# Fitting a helical minibinder to an M penetrans family 1 protein

A binder at this site faces an awkward chemical mixture: β-strands and loops where aromatic rings lie among small polar groups and long, charged side chains. It must bury greasy surface without stranding charges or hydrogen-bonding groups. The target is an M penetrans family 1 protein from Flavobacteriales, possibly a single domain of it, and the binder has 91 residues.

Target sequence: MRFFKYILPITAFLLIFSFVDHDFHTSTTKIELNSGSTSLNFTSKFVTADLEEGLGVSLQNEAEFKAAVERYLKSNFTVKINGVSKSYNFASVQTSPKATRLYFEIPNVGEIKSIEIRNAMLVNVFADQQNFMTFSINGKRDNFVSRKGNEVGKINL

Starting binder: MEEIEEIIEKVVKRLAEFLIEKLAFDEDEIENLRFDSFTQEIIKAALISILEEQMGRPFSEEERKVYAVIIEMLLERLVDYLAREAKRRQQ

Backbone model:
Amino acid sequence: MRFFKYILPITAFLLIFSFVDHDFHTSTTKIELNSGSTSLNFTSKFVTADLEEGLGVSLQNEAEFKAAVERYLKSNFTVKINGVSKSYNFASVQTSPKATRLYFEIPNVGEIKSIEIRNAMLVNVFADQQNFMTFSINGKRDNFVSRKGNEVGKINL
Amino acid sequence: MEEIEEIIEKVVKRLAEFLIEKLAFDEDEIENLRFDSFTQEIIKAALISILEEQMGRPFSEEERKVYAVIIEMLLERLVDYLAREAKRRQQ
Repeated sequence: MRFFKYILPITAFLLIFSFVDHDFHTSTTKIELNSGSTSLNFTSKFVTADLEEGLGVSLQNEAEFKAAVERYLKSNFTVKINGVSKSYNFASVQTSPKATRLYFEIPNVGEIKSIEIRNAMLVNVFADQQNFMTFSINGKRDNFVSRKGNEVGKINL
Repeated sequence: MEEIEEIIEKVVKRLAEFLIEKLAFDEDEIENLRFDSFTQEIIKAALISILEEQMGRPFSEEERKVYAVIIEMLLERLVDYLAREAKRRQQ
């Protein structure tokens, strides 16, 4: 590897990242279909305080918080598989003061040729919200980031 | 030479703060990060997205390839750093 051809990009990268604004808001979602499985599994993670602010419900009212999170997800996270809208089953909410994890699935999926997701979680609460989605479908990997004004992503397999 | 290593170390510490604060990583996620390539893909995507936002434009294909190499290097260092921090906090 020629040393000098990478020094400037490395330095620029490091300098840019040193000044990254730490006030933006993020979430992550893993979308998985493992070999031998017919269930498309979703694991979303949010900062608990961000959900509390967006829903107006405190984690101290845990049952109400969990119910509100489920309703919010169903209104702001939609899935199409092979061009067809699919309902997902909400499996559970795992809460903690720091993070809230949502587990949901679409059972009995066949061969997936495309997945289209609208992820509008918290984009109308925080203008800088970025929702990272990473796909692992039978070993094939891909990703998409949604934000306000660009909330729909499509992955072709 | 020592200057770029010091910069890398500073960036690694800031990456650790980002994972903990913005991606809300817990101790289990940190301990398993070395072997969790799927989670590492999320971190790479997040880093690229943040940098594109700061630059105000998407990266070219060549830029993305260069940054991917840098991100792989930083992830290796980040995993080592987080493992050491986890052991120190257990003392």

All structures and changes in binding here come from computation, not measurement. Each variant is built on and compared with the reference, the best design so far. Substitutions are always in the binder, and target residues are marked as such.

## Helix 3 and the edge of helix 1

Phe38 in helix 3 lies across target Lys30, Glu32, Thr134, Phe135, Ser136 and Arg141. How should Phe38Gln rank in predicted binding?

About level with the reference. Glutamine keeps much of the packing and hydrogen-bonds to the backbone of target Ile31 and Thr134, which may offset losing the ring.

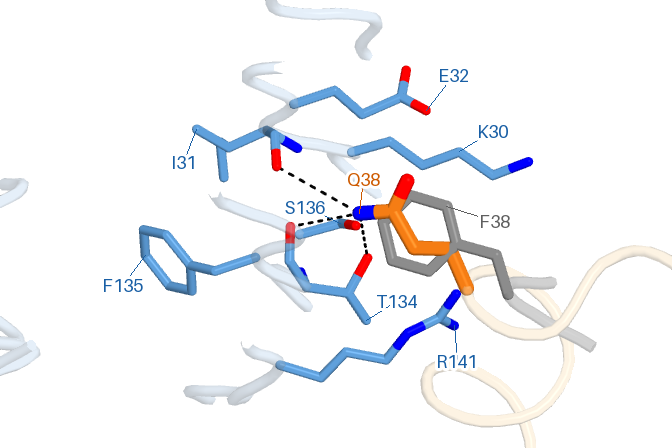
Phe38Gln by target Lys30, Glu32 and Thr134, with the old side chain gray, the new one orange and target residues blue. The close-ups each come from a single predicted structure, whose polar contacts are dashed; the text counts only contacts that most of the models share.

Glu21 in helix 1 only grazes target Val47. Does Glu21Ile strengthen or weaken the modelled complex?

It does neither appreciably. Isoleucine also just brushes that valine, probably too lightly for its hydrophobicity to count.

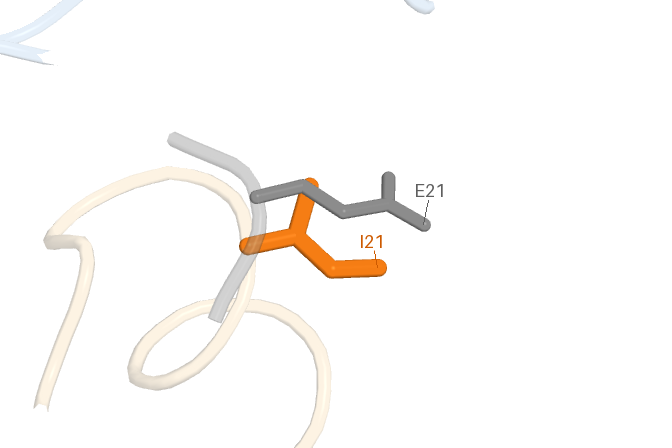
Glu21Ile, with no target residue near enough to be drawn.

In helix 3, Ser49 touches target Phe132 and hydrogen-bonds to target Gln130 and Arg147; Glu53 forms a salt bridge with that arginine. What verdict would you give Ser49Asn + Glu53Lys?

Neutral; predicted binding is about flat. Asparagine keeps the hydrogen bonds, while lysine loses the bridge, which therefore seems dispensable.

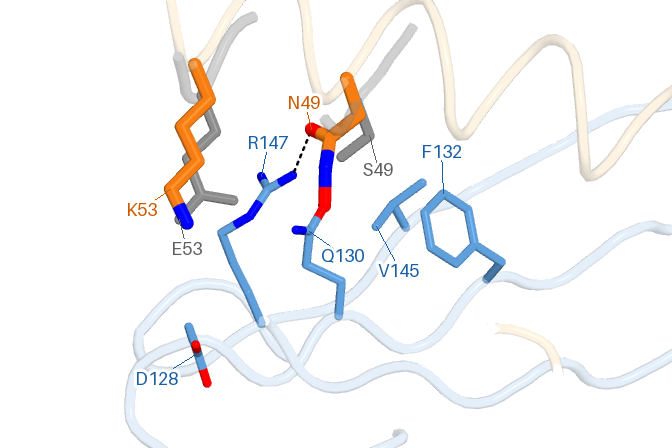
Ser49Asn + Glu53Lys near target Gln130, Phe132 and Arg147.

Gln54, late in helix 3, rests against target Val20. Could Gln54Ile cost the binder some grip?

No, the predicted grip stays much as before. Isoleucine finds no lasting partner, suggesting that the old contact contributes little.

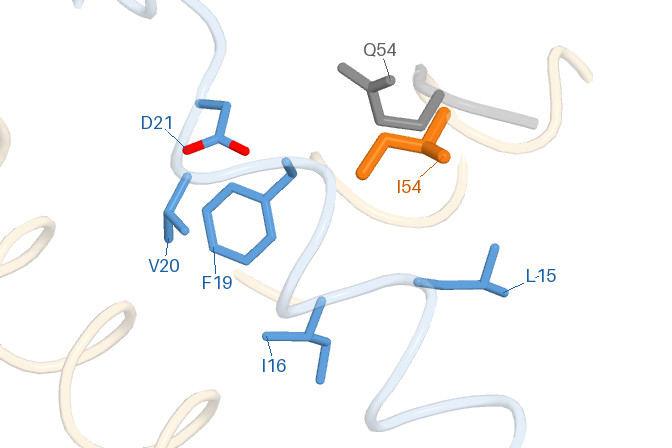
Gln54Ile near target Ile16, Phe19 and Val20.

## The loop after helix 1 and the flanking helices

Ala24, in the loop, packs against target Lys98 and makes a backbone hydrogen bond to target Lys45. Glu21 skims target Val47, and Glu53 pairs with target Arg147. Any binding penalty from Glu21His + Ala24Glu + Glu53Asp?

Yes, a large predicted one, and the binder cannot be placed reliably. Positions 21 and 53 tolerate other substitutions, so suspicion falls on crowding at 24, though nothing isolates it.

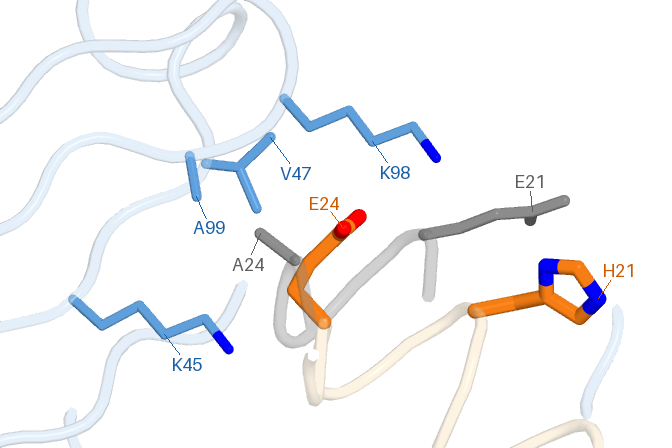
Ala24Glu and Glu21His with target Lys45, Val47 and Lys98.

Along helix 3, Ser37 hydrogen-bonds to target Arg141, Ile50 meets target Phe24, and Gln54 meets target Val20. Where should Ser37Lys + Ile50Val + Gln54Ala rank in predicted binding?

Below the reference. Lys37 loses the hydrogen bond and brings positive charge near the arginine, Val50 offers the target's ring less surface, and Ala54 loses contact. Since position 54 can do without its contact, the other substitutions are likelier causes.

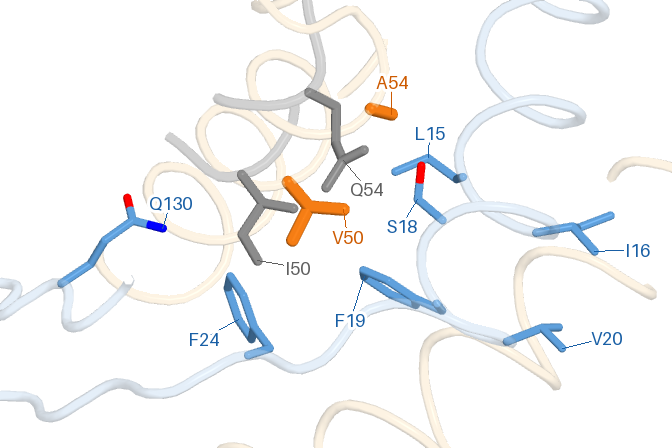
Ile50Val and Gln54Ala near target Val20 and Phe24.

Beside Gln54 and its contact with target Val20, Met55 barely reaches target Ile16. Is Gln54Arg + Met55Ala expected to strengthen or weaken the complex?

Neither, to any clear degree. Arg54 packs against target Ile16 and Phe24 and bridges to target Asp21, while Ala55 has no steady partner. The cost of stripping water from the charges may cancel the gain.

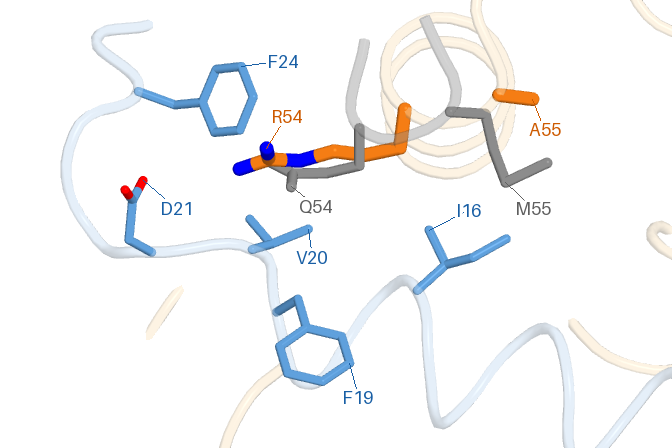
Gln54Arg + Met55Ala with target Ile16, Asp21 and Phe24.

Glu41 in helix 3 sits at the fringe of target Thr134 and Arg141. What is your verdict on Glu41Val?

Neutral, with little change in computed binding. Valine packs against target Thr134 and Asn143, but Ser49 loses its hydrogen bond to target Arg147, perhaps an even trade.

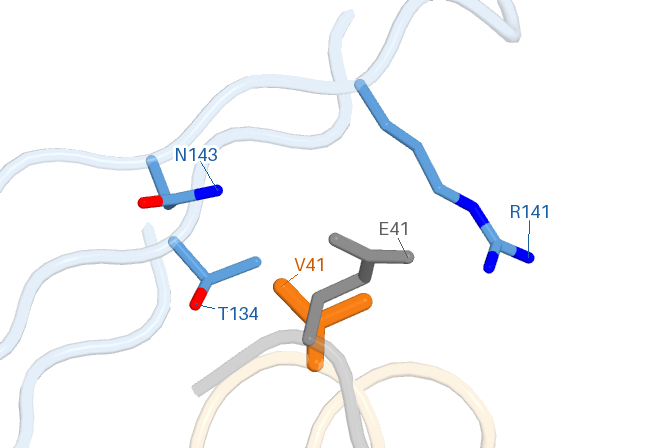
Glu41Val beside target Thr134, Arg141 and Asn143.

Arg14 and Lys22 in helix 1 both hydrogen-bond to target His22, and Lys22 also makes a backbone hydrogen bond to target Thr26. Could Arg14Leu + Lys22Glu loosen the grip?

No, the modelled grip is about the same, although the binder shifts. Leu14 meets target Ile16 and Phe19, while Glu22 keeps the backbone bond but approaches the like-charged target Asp23. New packing may balance the repulsion.

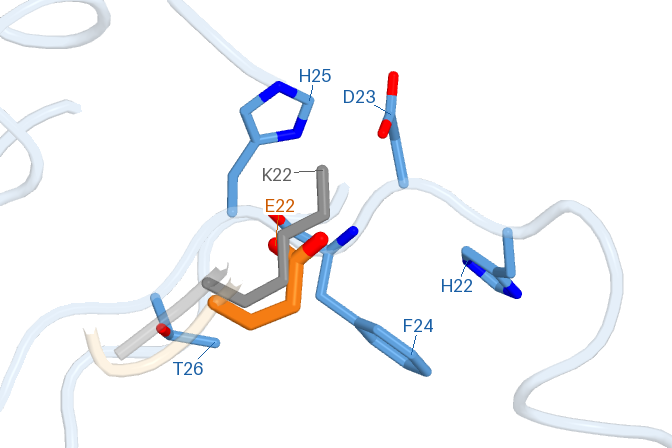
Lys22Glu beside target His22, Asp23 and Thr26.

Leu23 ends helix 1 with a backbone hydrogen bond to target Lys45, and Asp26 in the loop forms a salt bridge with target Arg101. Is there a penalty for Leu23Val + Asp26Asn?

Yes, predicted binding falls steeply, and no trustworthy bound structure emerges. Asparagine removes the bridge's negative charge, and valine, branched at its β-carbon, may disturb the helix end. Either could be responsible.

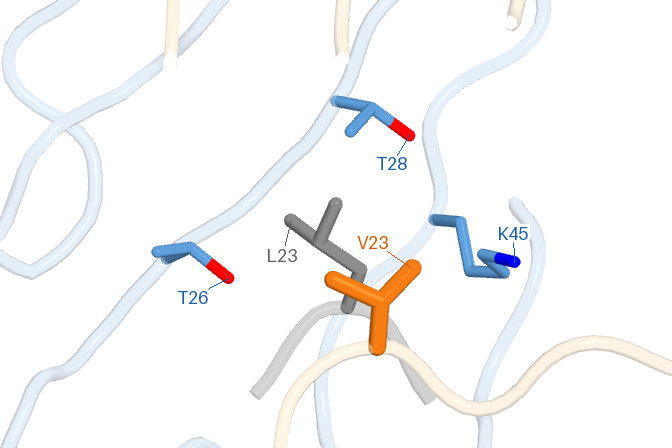
Leu23Val near target Thr26, Thr28 and Lys45.

Gln54 touches target Val20, whereas Leu74 in helix 4 has no regular target partner. How should Gln54Trp + Leu74Phe rank in predicted binding?

Roughly level with the reference. Trp54 covers target Ile16 and Val20, and Phe74 reaches target Phe13 and Leu14. Thr39 and Ile42 lose contacts, however, possibly cancelling the benefit.

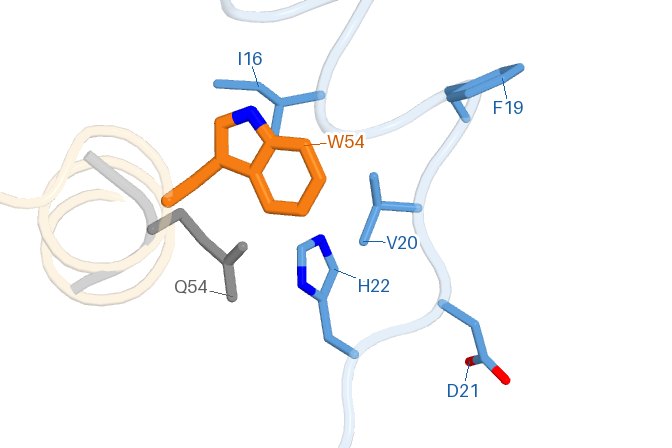
Gln54Trp near target Ile16, Phe19 and Val20.

Leu23 makes its hydrogen bond to target Lys45 through the backbone. Does Leu23Ile alone strengthen or weaken the complex?

It is predicted to weaken it. The bond survives, so the contacts offer no explanation. Isoleucine shares valine's β-branch, hinting that bulk beside the main chain fits poorly here.

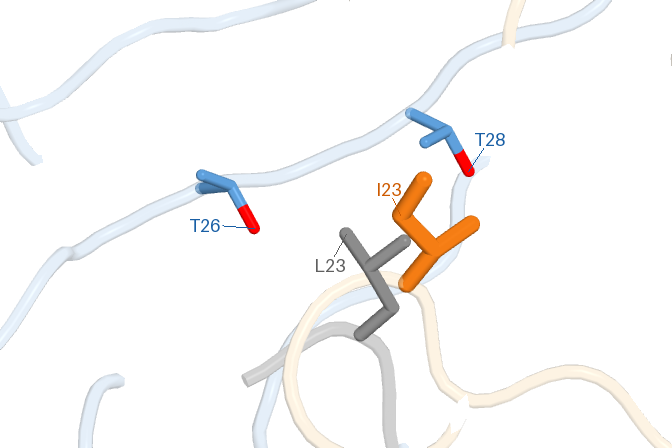
Leu23Ile next to target Thr26 and Thr28.

## Helix 3 over the strands, and its neighbours

Ala46 in helix 3 touches target Phe132. What verdict does Ala46Leu deserve?

Neutral; expected binding hardly moves. Leucine meets the same ring, but Phe38, Thr39 and Ile42 each give up some contact, so the extra bulk may merely redistribute the packing.

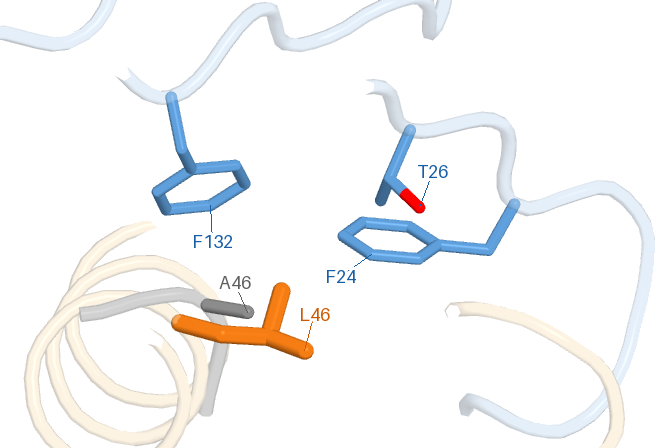
Ala46Leu with target Phe24, Thr26 and Phe132.

In helix 3, Thr39 hydrogen-bonds to target Lys30, and Ile42 packs against target Thr28, Lys30 and Thr134. Tyr67 in helix 4 grazes target Pro9. Could Thr39Asn + Ile42Phe + Tyr67Phe cost some grip?

No, the predicted grip tightens, and this variant becomes the reference. Phe42 lies against target Thr28 and Phe132, while Asn39 and Phe67 make no sustained contact, and Asp36 loses its salt bridge to target Lys30. Aromatic packing is a plausible cause, but Ile42Phe is never tested alone.

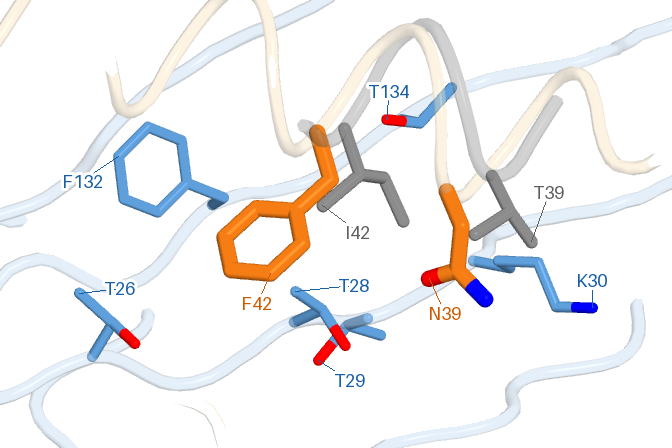
Ile42Phe and Thr39Asn with target Thr28, Lys30 and Phe132.

In this reference, Arg14 of helix 1 only brushes target Val20. Any penalty from Arg14Lys?

None is predicted, and no bonus either. Lysine keeps the charge and leans on target Phe17, apparently a minor contact.

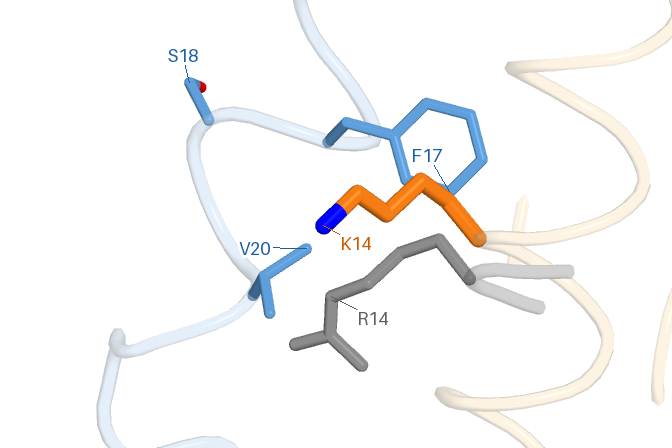
Arg14Lys near target Phe17, Ser18 and Val20.

Ala45 in helix 3 now rests on target Phe132. Where should Ala45Leu rank in predicted binding?

Above the reference, which it replaces. Leucine spans target Phe132 and Asn143, and Glu41 gains packing and a hydrogen bond with that asparagine. The larger hydrophobic side chain probably fills space that alanine leaves open.

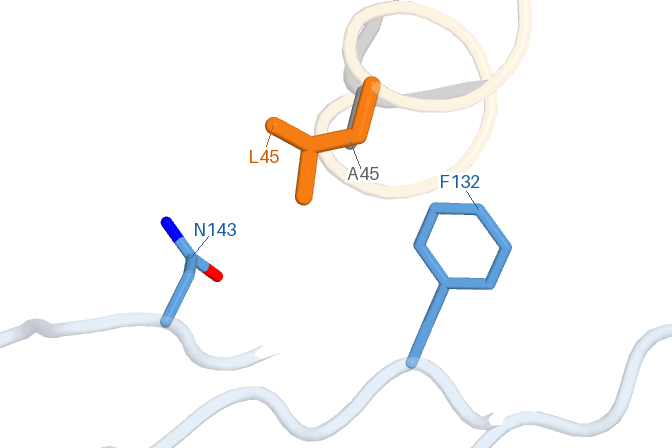
Ala45Leu against target Phe132 and Asn143.

## The helix 1 junction and the outer contacts

Ala24 still packs against target Lys98 and bonds through its backbone to target Lys45; Val66 in helix 4 skims target Pro9. Does Ala24Asp + Val66Ile strengthen or weaken the modelled complex?

It weakens it. Asp24 forms salt bridges with target Lys45 and Arg101, but the binder shifts, and Ile20 and Leu23 lose their backbone hydrogen bonds to the target. Ile66 remains marginal. As with Ala24Glu, a larger, acidic residue may misfit the loop, though neither is tested alone.

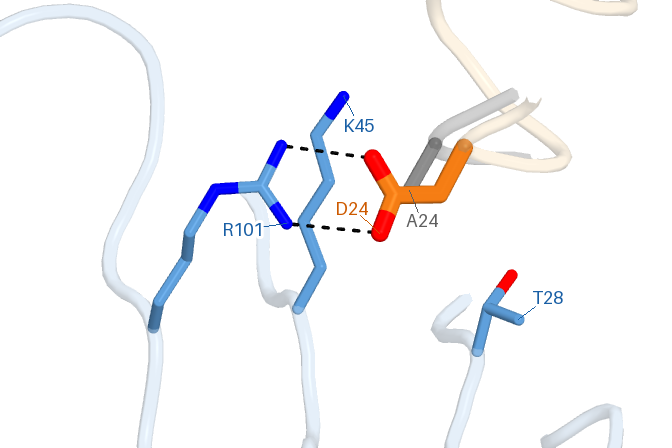
Ala24Asp with target Thr28, Lys45 and Arg101, the old binder overlaid on the new pose.

Leu23 now touches target Phe24 as well as bonding to target Lys45, and Gln54 lies against target Ile16. What verdict would you give Leu23Met + Gln54Ala?

Favourable; predicted binding goes up, making this the reference. Met23 keeps the backbone bond but leaves the ring, and Ala54 loses contact. Ala24 gains target Ala99, and Phe42 gains target Thr29 and Met133. Flexible, unbranched methionine may let the binder settle, but the credit cannot be separated, and Gln54Ala also appears in an earlier variant that ranks lower.

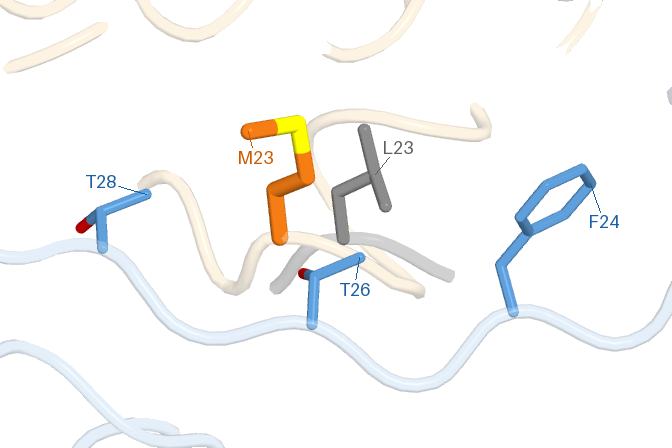
Leu23Met near target Phe24, Thr26 and Thr28.

## The interface as a whole

The best design carries Leu23Met + Thr39Asn + Ile42Phe + Ala45Leu + Gln54Ala + Tyr67Phe. It is predicted to bind far better than the starting binder, with a confidently modelled interface.

Final binder: MEEIEEIIEKVVKRLAEFLIEKMAFDEDEIENLRFDSFNQEFIKLALISILEEAMGRPFSEEERKVFAVIIEMLLERLVDYLAREAKRRQQ

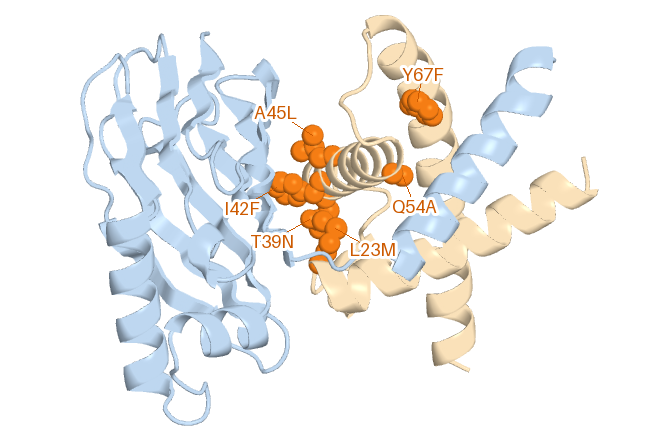
The final complex, with the target pale blue, the binder pale orange and side chains that differ from the start as orange spheres.

The predictions favor hydrophobic cover from helix 3 around target Phe132. Leucine at 45 has the clearest support, phenylalanine at 42 is a likely contributor, and alanine suffices at 46. Nearby, they favor keeping Ile50 on target Phe24 and Ser37 by target Arg141. Position 38 accepts an aromatic ring or an amide, and 49 a small hydrogen-bonding side chain.

At the end of helix 1 and in the loop, they favor backbone hydrogen bonds to target Thr26, Lys45 and Lys98, with methionine or leucine at 23 and alanine at 24. Acidic Asp26 and Glu29 complement target Arg101 and Lys45. The predictions argue against β-branching at 23 and, less firmly, against an acid at 24 or losing the charge at 26. Extra contacts at peripheral positions such as 14, 54 and 74 bring no predicted gain.